# Minibinder variants against a guanylate cyclase domain-containing protein

The target is a guanylate cyclase domain-containing protein from Betaproteobacteria.

Target sequence: MTDADELAELLAQRRRAGTDRAATDAAIFARFGRTQAVMFTDLVGFSRLVEAFGILHFLQLIQESEALFLPLITAHHGLCLKREGDSLMAVFDQPRDALACAAAMVAATDAANPGRVPEERIAVCIGLGYGTVLRVGDHEVWGAEVNAASKLGEEMAHGGEILVTDLFHATMPDRTWAPHGTLFDTRPVYKLLNETASL

Starting binder sequence: LSEEMRELVAKKLSVLMRHFRKLMRKNGFDADDPEVNADYRNFATRVIINETTEEDIEEFVEEKRRLFGEEVAKEVRKILMAYYRTFSQ

Co-folded model of the target and the binder:
Amino acid sequence: MTDADELAELLAQRRRAGTDRAATDAAIFARFGRTQAVMFTDLVGFSRLVEAFGILHFLQLIQESEALFLPLITAHHGLCLKREGDSLMAVFDQPRDALACAAAMVAATDAANPGRVPEERIAVCIGLGYGTVLRVGDHEVWGAEVNAASKLGEEMAHGGEILVTDLFHATMPDRTWAPHGTLFDTRPVYKLLNETASL
Amino acid sequence: LSEEMRELVAKKLSVLMRHFRKLMRKNGFDADDPEVNADYRNFATRVIINETTEEDIEEFVEEKRRLFGEEVAKEVRKILMAYYRTFSQ
Repeated sequence: MTDADELAELLAQRRRAGTDRAATDAAIFARFGRTQAVMFTDLVGFSRLVEAFGILHFLQLIQESEALFLPLITAHHGLCLKREGDSLMAVFDQPRDALACAAAMVAATDAANPGRVPEERIAVCIGLGYGTVLRVGDHEVWGAEVNAASKLGEEMAHGGEILVTDLFHATMPDRTWAPHGTLFDTRPVYKLLNETASL
Repeated sequence: LSEEMRELVAKKLSVLMRHFRKLMRKNGFDADDPEVNADYRNFATRVIINETTEEDIEEFVEEKRRLFGEEVAKEVRKILMAYYRTFSQ
């Protein structure tokens, strides 16, 4: 029986009359719940680059970005759960590792890009969230912080920006942050500022 | 088709479908509608494997304009024509 089948069975149980929903919810979270940081990455420029240089050019950029980013995820104790088009989704048990990984990804593109012609440069947008998620099988993750991280990376971050949810920010308030608008009209968003160049 | 060619087609589709779903969400439409996604995927597959003409693409774009408006249609046209012009992959 798969994890998806077990979850479906517990959800069906949750619906039945006379079921202790609190106990069923506890069983679901005990089986599938994990407290994790979630990272969502996106590349800049699909429409422009595909129009100007074609889909093979953009696929080359995706492959080159994965060569930069996947080793960094592993080195920071992350697990890449999905590679969907030009997006990576990864989870980390420690939010400090997720943040260090995100910073390392931006630094890697900053180091690589000066040696690249403009159409070959890689610009990454990163969103981070932190909280309880449901892990179902090897590749599925669900939760409010997953949706939030996705929106930060896909819709709000510009190239080179690392945006985090209020829940992620709360884990490391001592880092250098700037307020960066709101998500869902109610949740503060923060941008990681670069470390001082004095080093 | 070889395994390598099937993988390349799948990669092109994956990128295209991800950006189509983003386009639909951005324009206030259901990005998870299975009929809409299957229709686009099937047509885009035909473009990728060189089984369409430019006229076929324009007809498909006009249908998307009627269903989802000008902004969706413009982007769909842009991407499908770029894929069409790069078909020798």

All structures and outcomes here come from computational predictions of the interface, not from measurements.

## 1. Tyr83Trp

Tyr83Trp, in the binder's fourth helix, gives a much poorer predicted binder than the start. Tyr83 rests against the target's Val50 and Ile55, whereas the tryptophan design cannot be placed reliably on the target. The larger double ring may be too bulky for this nonpolar patch. The starting design is kept.

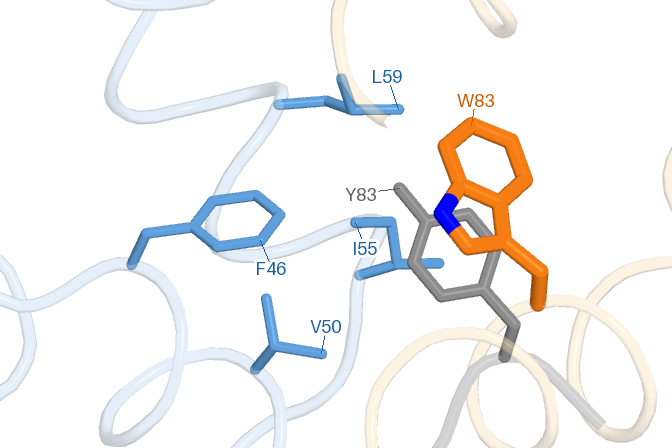
Tyr83Trp, with the old side chain in gray, the new one in orange, and target Phe46, Val50, Ile55 and Leu59 in blue. Here and below, any dashes link polar atoms that lie close in one sampled model; the text follows the consensus of the predictions, so the two can differ.

## 2. Arg18Lys and Tyr83Leu

With Arg18Lys and Tyr83Leu together, the modelled interface deteriorates. Arg18, in the binder's first helix, forms salt bridges with target Asp42, Asp86 and Glu154. Lysine, with its smaller charged group, keeps the aspartate bridges and hydrogen-bonds to target Ser87, but loses Glu154. Leucine at 83 touches target Ile55 but no longer Val50. Either edit could be responsible, and neither is carried forward.

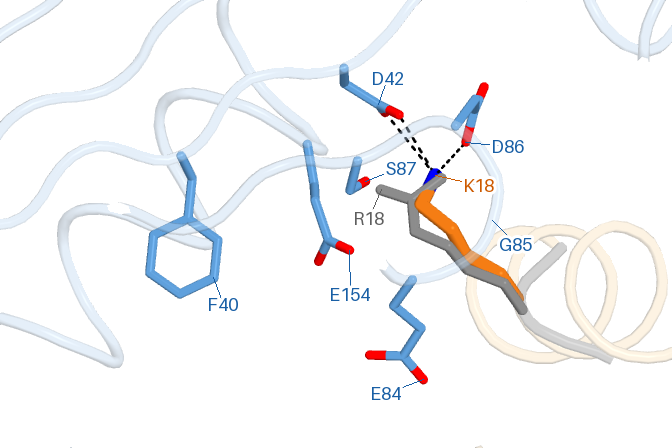
Arg18Lys among target residues including Asp42, Asp86, Ser87 and Glu154.

## 3. Arg18Tyr

Arg18Tyr is computed to be favorable. The arginine's salt bridges disappear, and the tyrosine lies against target Glu84, Gly85, Ser87 and Glu154, with a hydrogen bond to Glu154. Although this patch is acidic, a flat ring with a polar tip seems to suit it better than a flexible, positively charged side chain, perhaps because it is cheaper to shield from water. This becomes the best design so far.

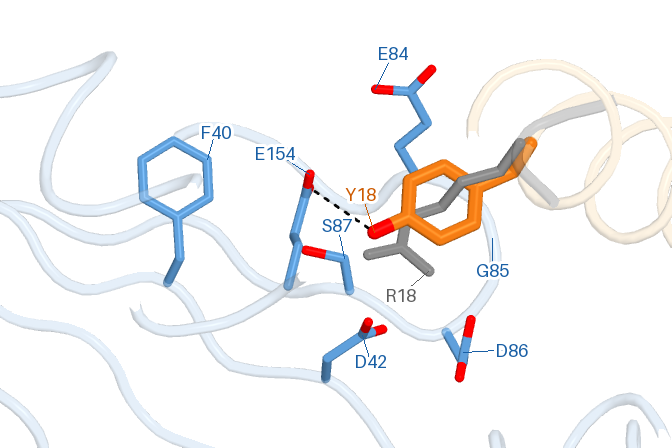
Arg18Tyr with nearby target residues, including Glu84, Gly85, Ser87 and Glu154.

## 4. Ile79Leu

Ile79Leu is predicted to be strongly deleterious. In the fourth helix, Ile79 sits against target Phe46 and Val50. Leucine keeps both and also reaches target Ser47, while binder Lys78 loses its hydrogen bond to that serine. These small shifts do not explain so large an effect, though the branching of isoleucine may fit the surface more closely. Ile79 stays.

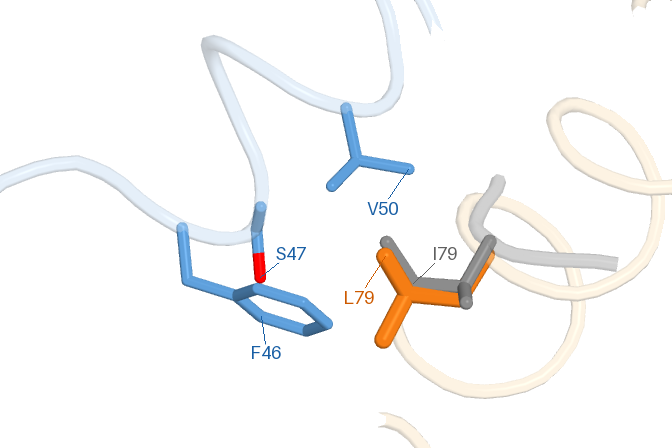
Ile79Leu beside target Phe46, Ser47 and Val50.

## 5. Lys11Glu

The first-helix edit Lys11Glu makes the modelled interface deteriorate sharply. Lys11 leans on target Leu59, while glutamate finds no lasting partner, and binder Leu8 also loses touch with target Leu56. Lysine's long hydrocarbon stem can act as a nonpolar surface. Glutamate offers less of this, and its negative charge may also be unwelcome on a target rich in acidic residues. The edit is dropped.

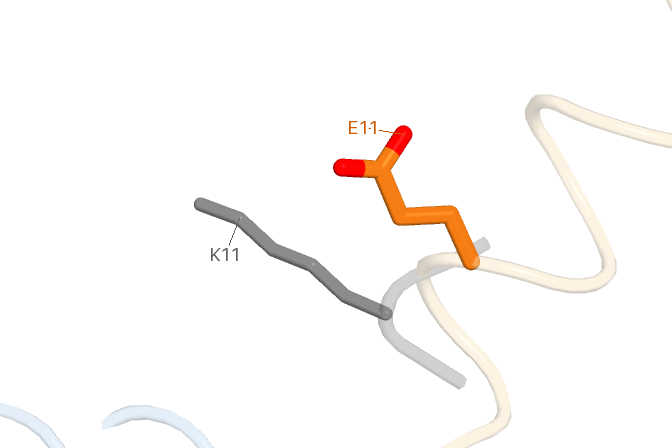
Lys11Glu, with the old binder laid onto the new pose and no target residue near enough to draw.

## 6. Ser14Glu and Lys78His

Combining Ser14Glu with Lys78His yields a poorer predicted binder than the best design so far. Ser14, in the first helix, only grazes target Gly85, and glutamate hydrogen-bonds to that residue's backbone. In the fourth helix, histidine at 78 hydrogen-bonds to target Glu51 and the Ser47 backbone, but lacks the lysine's salt bridge to Glu51. Binder Ile79 also loses target Val50. The losses may outweigh the gains, but the edits cannot be judged separately, and both are set aside.

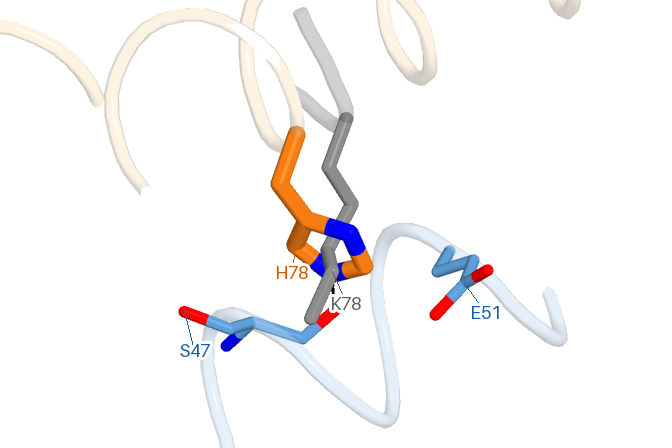
Lys78His next to target Ser47 and Glu51.

## 7. Val15Trp and Tyr83Met

The pair Val15Trp and Tyr83Met is computed to be highly unfavorable. Val15, in the first helix, nestles among target Phe46, Ile55, Phe58, Ile62 and Gly85, and binder Tyr83 covers target Val50 and Ile55. The edited binder has no dependable predicted placement, so its contacts cannot be read. Tryptophan plausibly overfills the valine's pocket, although methionine may contribute. Neither edit is kept.

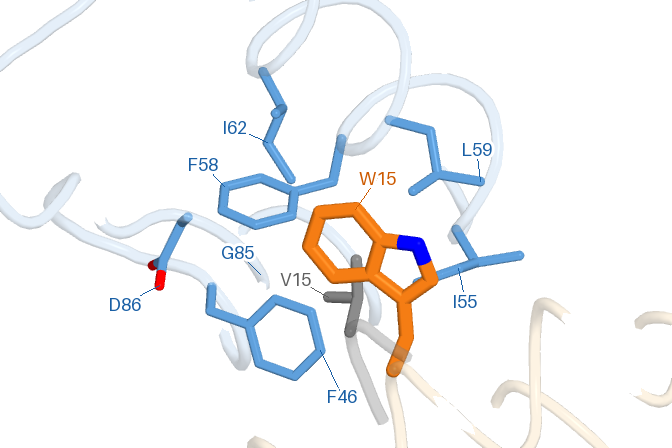
Val15Trp amid target residues including Phe46, Ile55, Phe58, Ile62 and Gly85.

## 8. Thr86Glu

With Thr86Glu, near the end of the fourth helix, the modelled interface improves. Threonine scarcely reaches target Gly54 and Ile55. The longer glutamate lies against target Gly54 and Leu56 and hydrogen-bonds to the backbone of Ile55 and Leu56, while binder Lys12 gains contact with Leu56. Here a target loop turns into a helix, and such places typically expose backbone NH groups, so the carboxylate probably caps them. Glu86 joins Tyr18 in the best design so far.

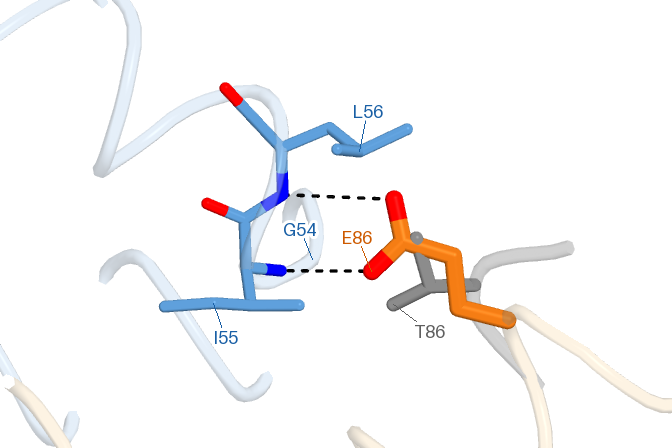
Thr86Glu alongside target Gly54, Ile55 and Leu56.

## 9. Lys22Tyr

Lys22Tyr produces a far poorer predicted binder. From the first helix, Lys22 makes a salt bridge with target Asp42 and a hydrogen bond to the backbone of target Glu154. With tyrosine, the arrangement of the complex becomes uncertain. A neutral, rigid ring cannot replace the charge pair, which suggests that this position needs a slender, positive side chain. Lys22 is retained.

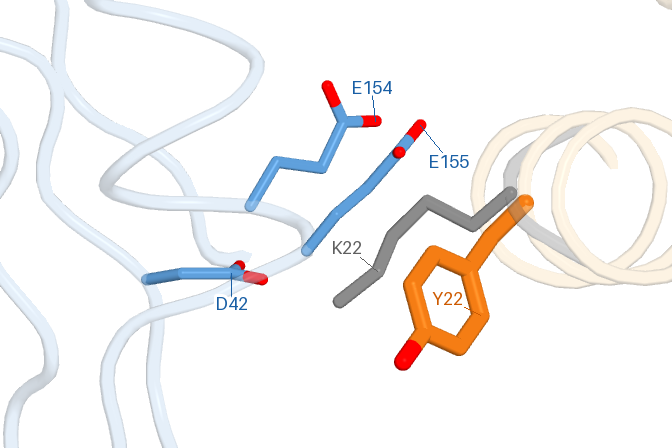
Lys22Tyr, with the variant laid onto the earlier design's pose, near target Asp42, Glu154 and Glu155.

## 10. Leu16Phe

Leu16Phe is predicted to be deleterious. Leu16, in the first helix, just brushes target Phe46, and the larger phenylalanine makes no consistent contact with the target. Elsewhere, binder Val15 loses target Ile62, and binder Lys22 and Lys78 lose their hydrogen bonds to target Glu154 and Ser47, respectively. The added bulk may shift how the helices sit. The design is not carried forward.

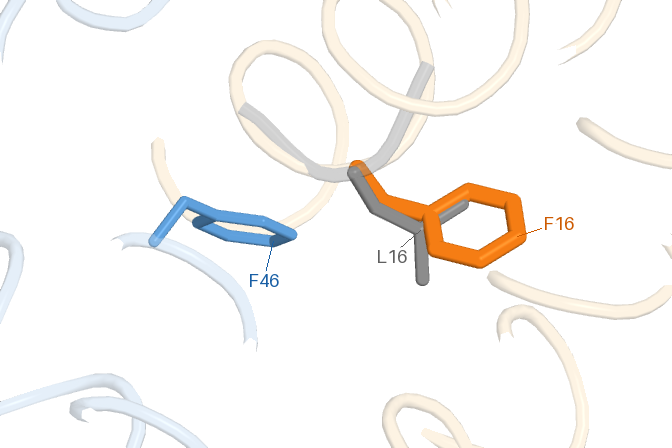
Leu16Phe and target Phe46.

## 11. Lys12Tyr and Glu86Tyr

When Lys12Tyr and Glu86Tyr are made together, the modelled interface deteriorates greatly. In the first helix, tyrosine at 12 keeps the lysine's contacts with target Ile55 and Leu56 and adds Leu59. Tyrosine at 86 also touches Ile55 and Leu56, but without the glutamate's backbone hydrogen bonds. Meanwhile, binder Lys11 loses target Leu59, and binder Val15 loses target Ile62 and Gly85. Two large rings may crowd this patch, though the share of each is unknown. Both edits are discarded.

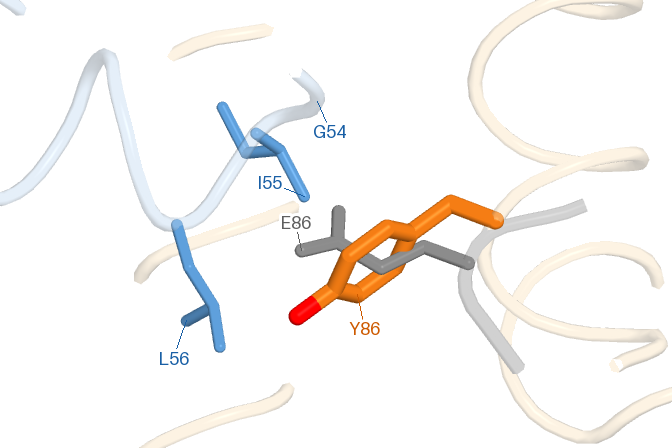
Glu86Tyr beside target Gly54, Ile55 and Leu56.

## 12. His19Glu

His19Glu is computed to be very unfavorable. His19, in the first helix, rests on target Phe46 and hydrogen-bonds to target Asp86. Glutamate still touches Phe46, but loses the hydrogen bond and brings a negative charge close to target Asp42 and Asp86. Repulsion is the likely cause, and binder Lys22 and Lys78 lose hydrogen bonds as well. His19 stays.

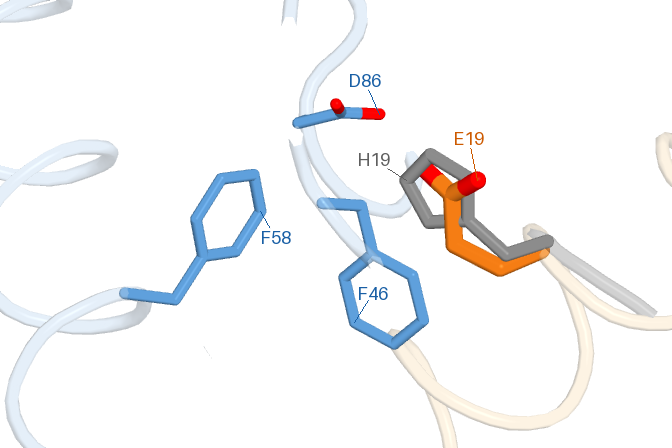
His19Glu with target Phe46, Phe58 and Asp86.

## 13. Lys12Ile and Ser14Asp

The design with Lys12Ile and Ser14Asp, both in the first helix, is a better predicted binder. Isoleucine keeps the contact with target Ile55 and gives up Leu56, while aspartate turns the serine's glancing touch on target Gly85 into a backbone hydrogen bond. Binder Phe87 now settles against target Ile55 and Leu56, although binder Arg25 loses its salt bridge to target Glu154 and binder Glu86 its packing against Leu56. The new hydrogen bond and more nonpolar cover may both help, but neither edit can be credited alone. Both enter the best design so far.

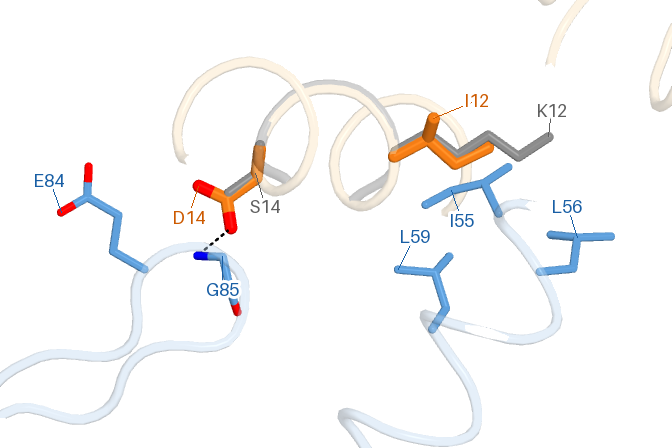
Lys12Ile and Ser14Asp with target Ile55, Leu56, Leu59, Glu84 and Gly85.

## 14. Tyr83Val

Tyr83Val is predicted to be roughly neutral. Valine holds on to target Ile55 but not Val50, while binder Leu16 gains contact with target Phe46 and binder Glu86 again lies against target Leu56. Read alongside Tyr83Trp, this suggests that the position does not need a ring and tolerates shrinking better than growing. The best design so far keeps Tyr83.

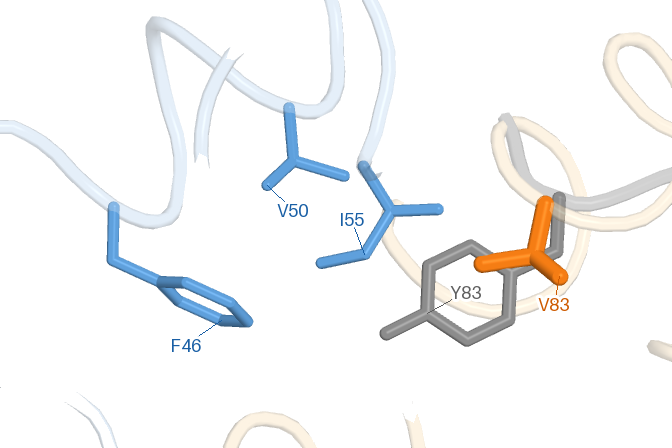
Tyr83Val near target Phe46, Val50 and Ile55.

## 15. Glu86Phe

Glu86Phe is computed to be unfavorable. Phenylalanine touches target Leu56 but cannot make the glutamate's hydrogen bonds to the backbone of Ile55 and Leu56, and binder Phe87 loses Leu56 too. This single edit supports the idea that the site rewards a hydrogen-bond acceptor with suitable reach, despite the nonpolar side chains around it. Glu86 remains.

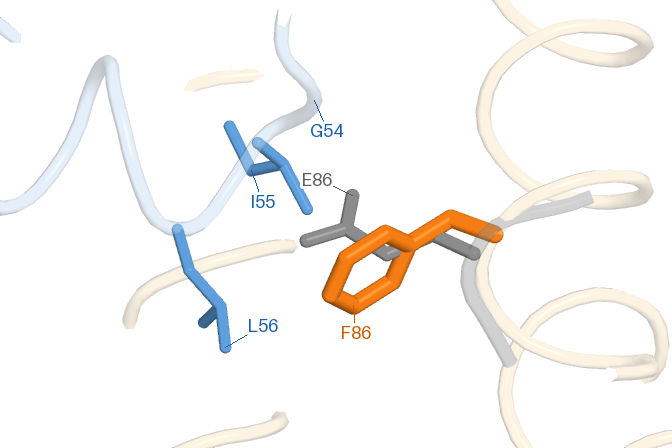
Glu86Phe next to target Gly54, Ile55 and Leu56.

## 16. Val15Lys

Val15Lys gives a much poorer predicted binder. Lysine keeps the valine's contacts with target Ile62 and Gly85 but loses Phe46, Ile55 and Phe58. Binder Asp14 also loses its hydrogen bond to Gly85, and binder Tyr18 its packing against target Asp42. Burying a charge is costly, and this pocket probably needs something compact and nonpolar. Val15 is kept.

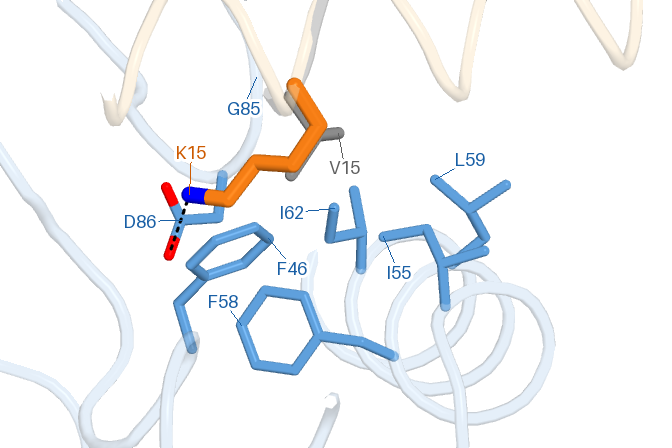
Val15Lys among target residues including Phe46, Ile55, Phe58, Ile62 and Gly85.

## The best design and what the target wants

The best overall is design 13, which carries Lys12Ile, Ser14Asp, Arg18Tyr and Thr86Glu and is a far better predicted binder than the start.

Final binder sequence: LSEEMRELVAKILDVLMYHFRKLMRKNGFDADDPEVNADYRNFATRVIINETTEEDIEEFVEEKRRLFGEEVAKEVRKILMAYYREFSQ

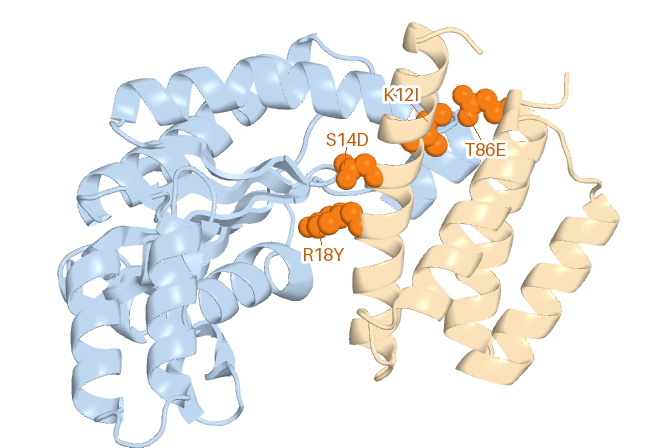
The final complex, with the target in pale blue, the binder in pale orange, and side chains that differ from the start as orange spheres.

Over the target's nonpolar surface around Phe46, Val50 and Ile55, the predictions favor compact, branched binder side chains: valine at 15 and isoleucine at 79. Binder Leu8, Ile12, Phe87 and the stem of Lys11 extend this cover across target Ile55, Leu56 and Leu59, and position 83 accepts tyrosine or valine.

Facing the target's acidic Asp42, Asp86 and Glu154, they favor tyrosine at 18, histidine at 19 and a positive lysine at 22. Binder Lys78 pairs with target Glu51. Acidic side chains appear useful where they reach the target's backbone, most clearly glutamate at 86 and possibly aspartate at 14, which is seen only alongside Ile12.

The predictions argue against lysine in the pocket at 15, glutamate at 11 or 19, leucine at 79, and aromatic replacements at 16, 22 or 86. They also disfavor tryptophan at 83 and, less certainly, at 15.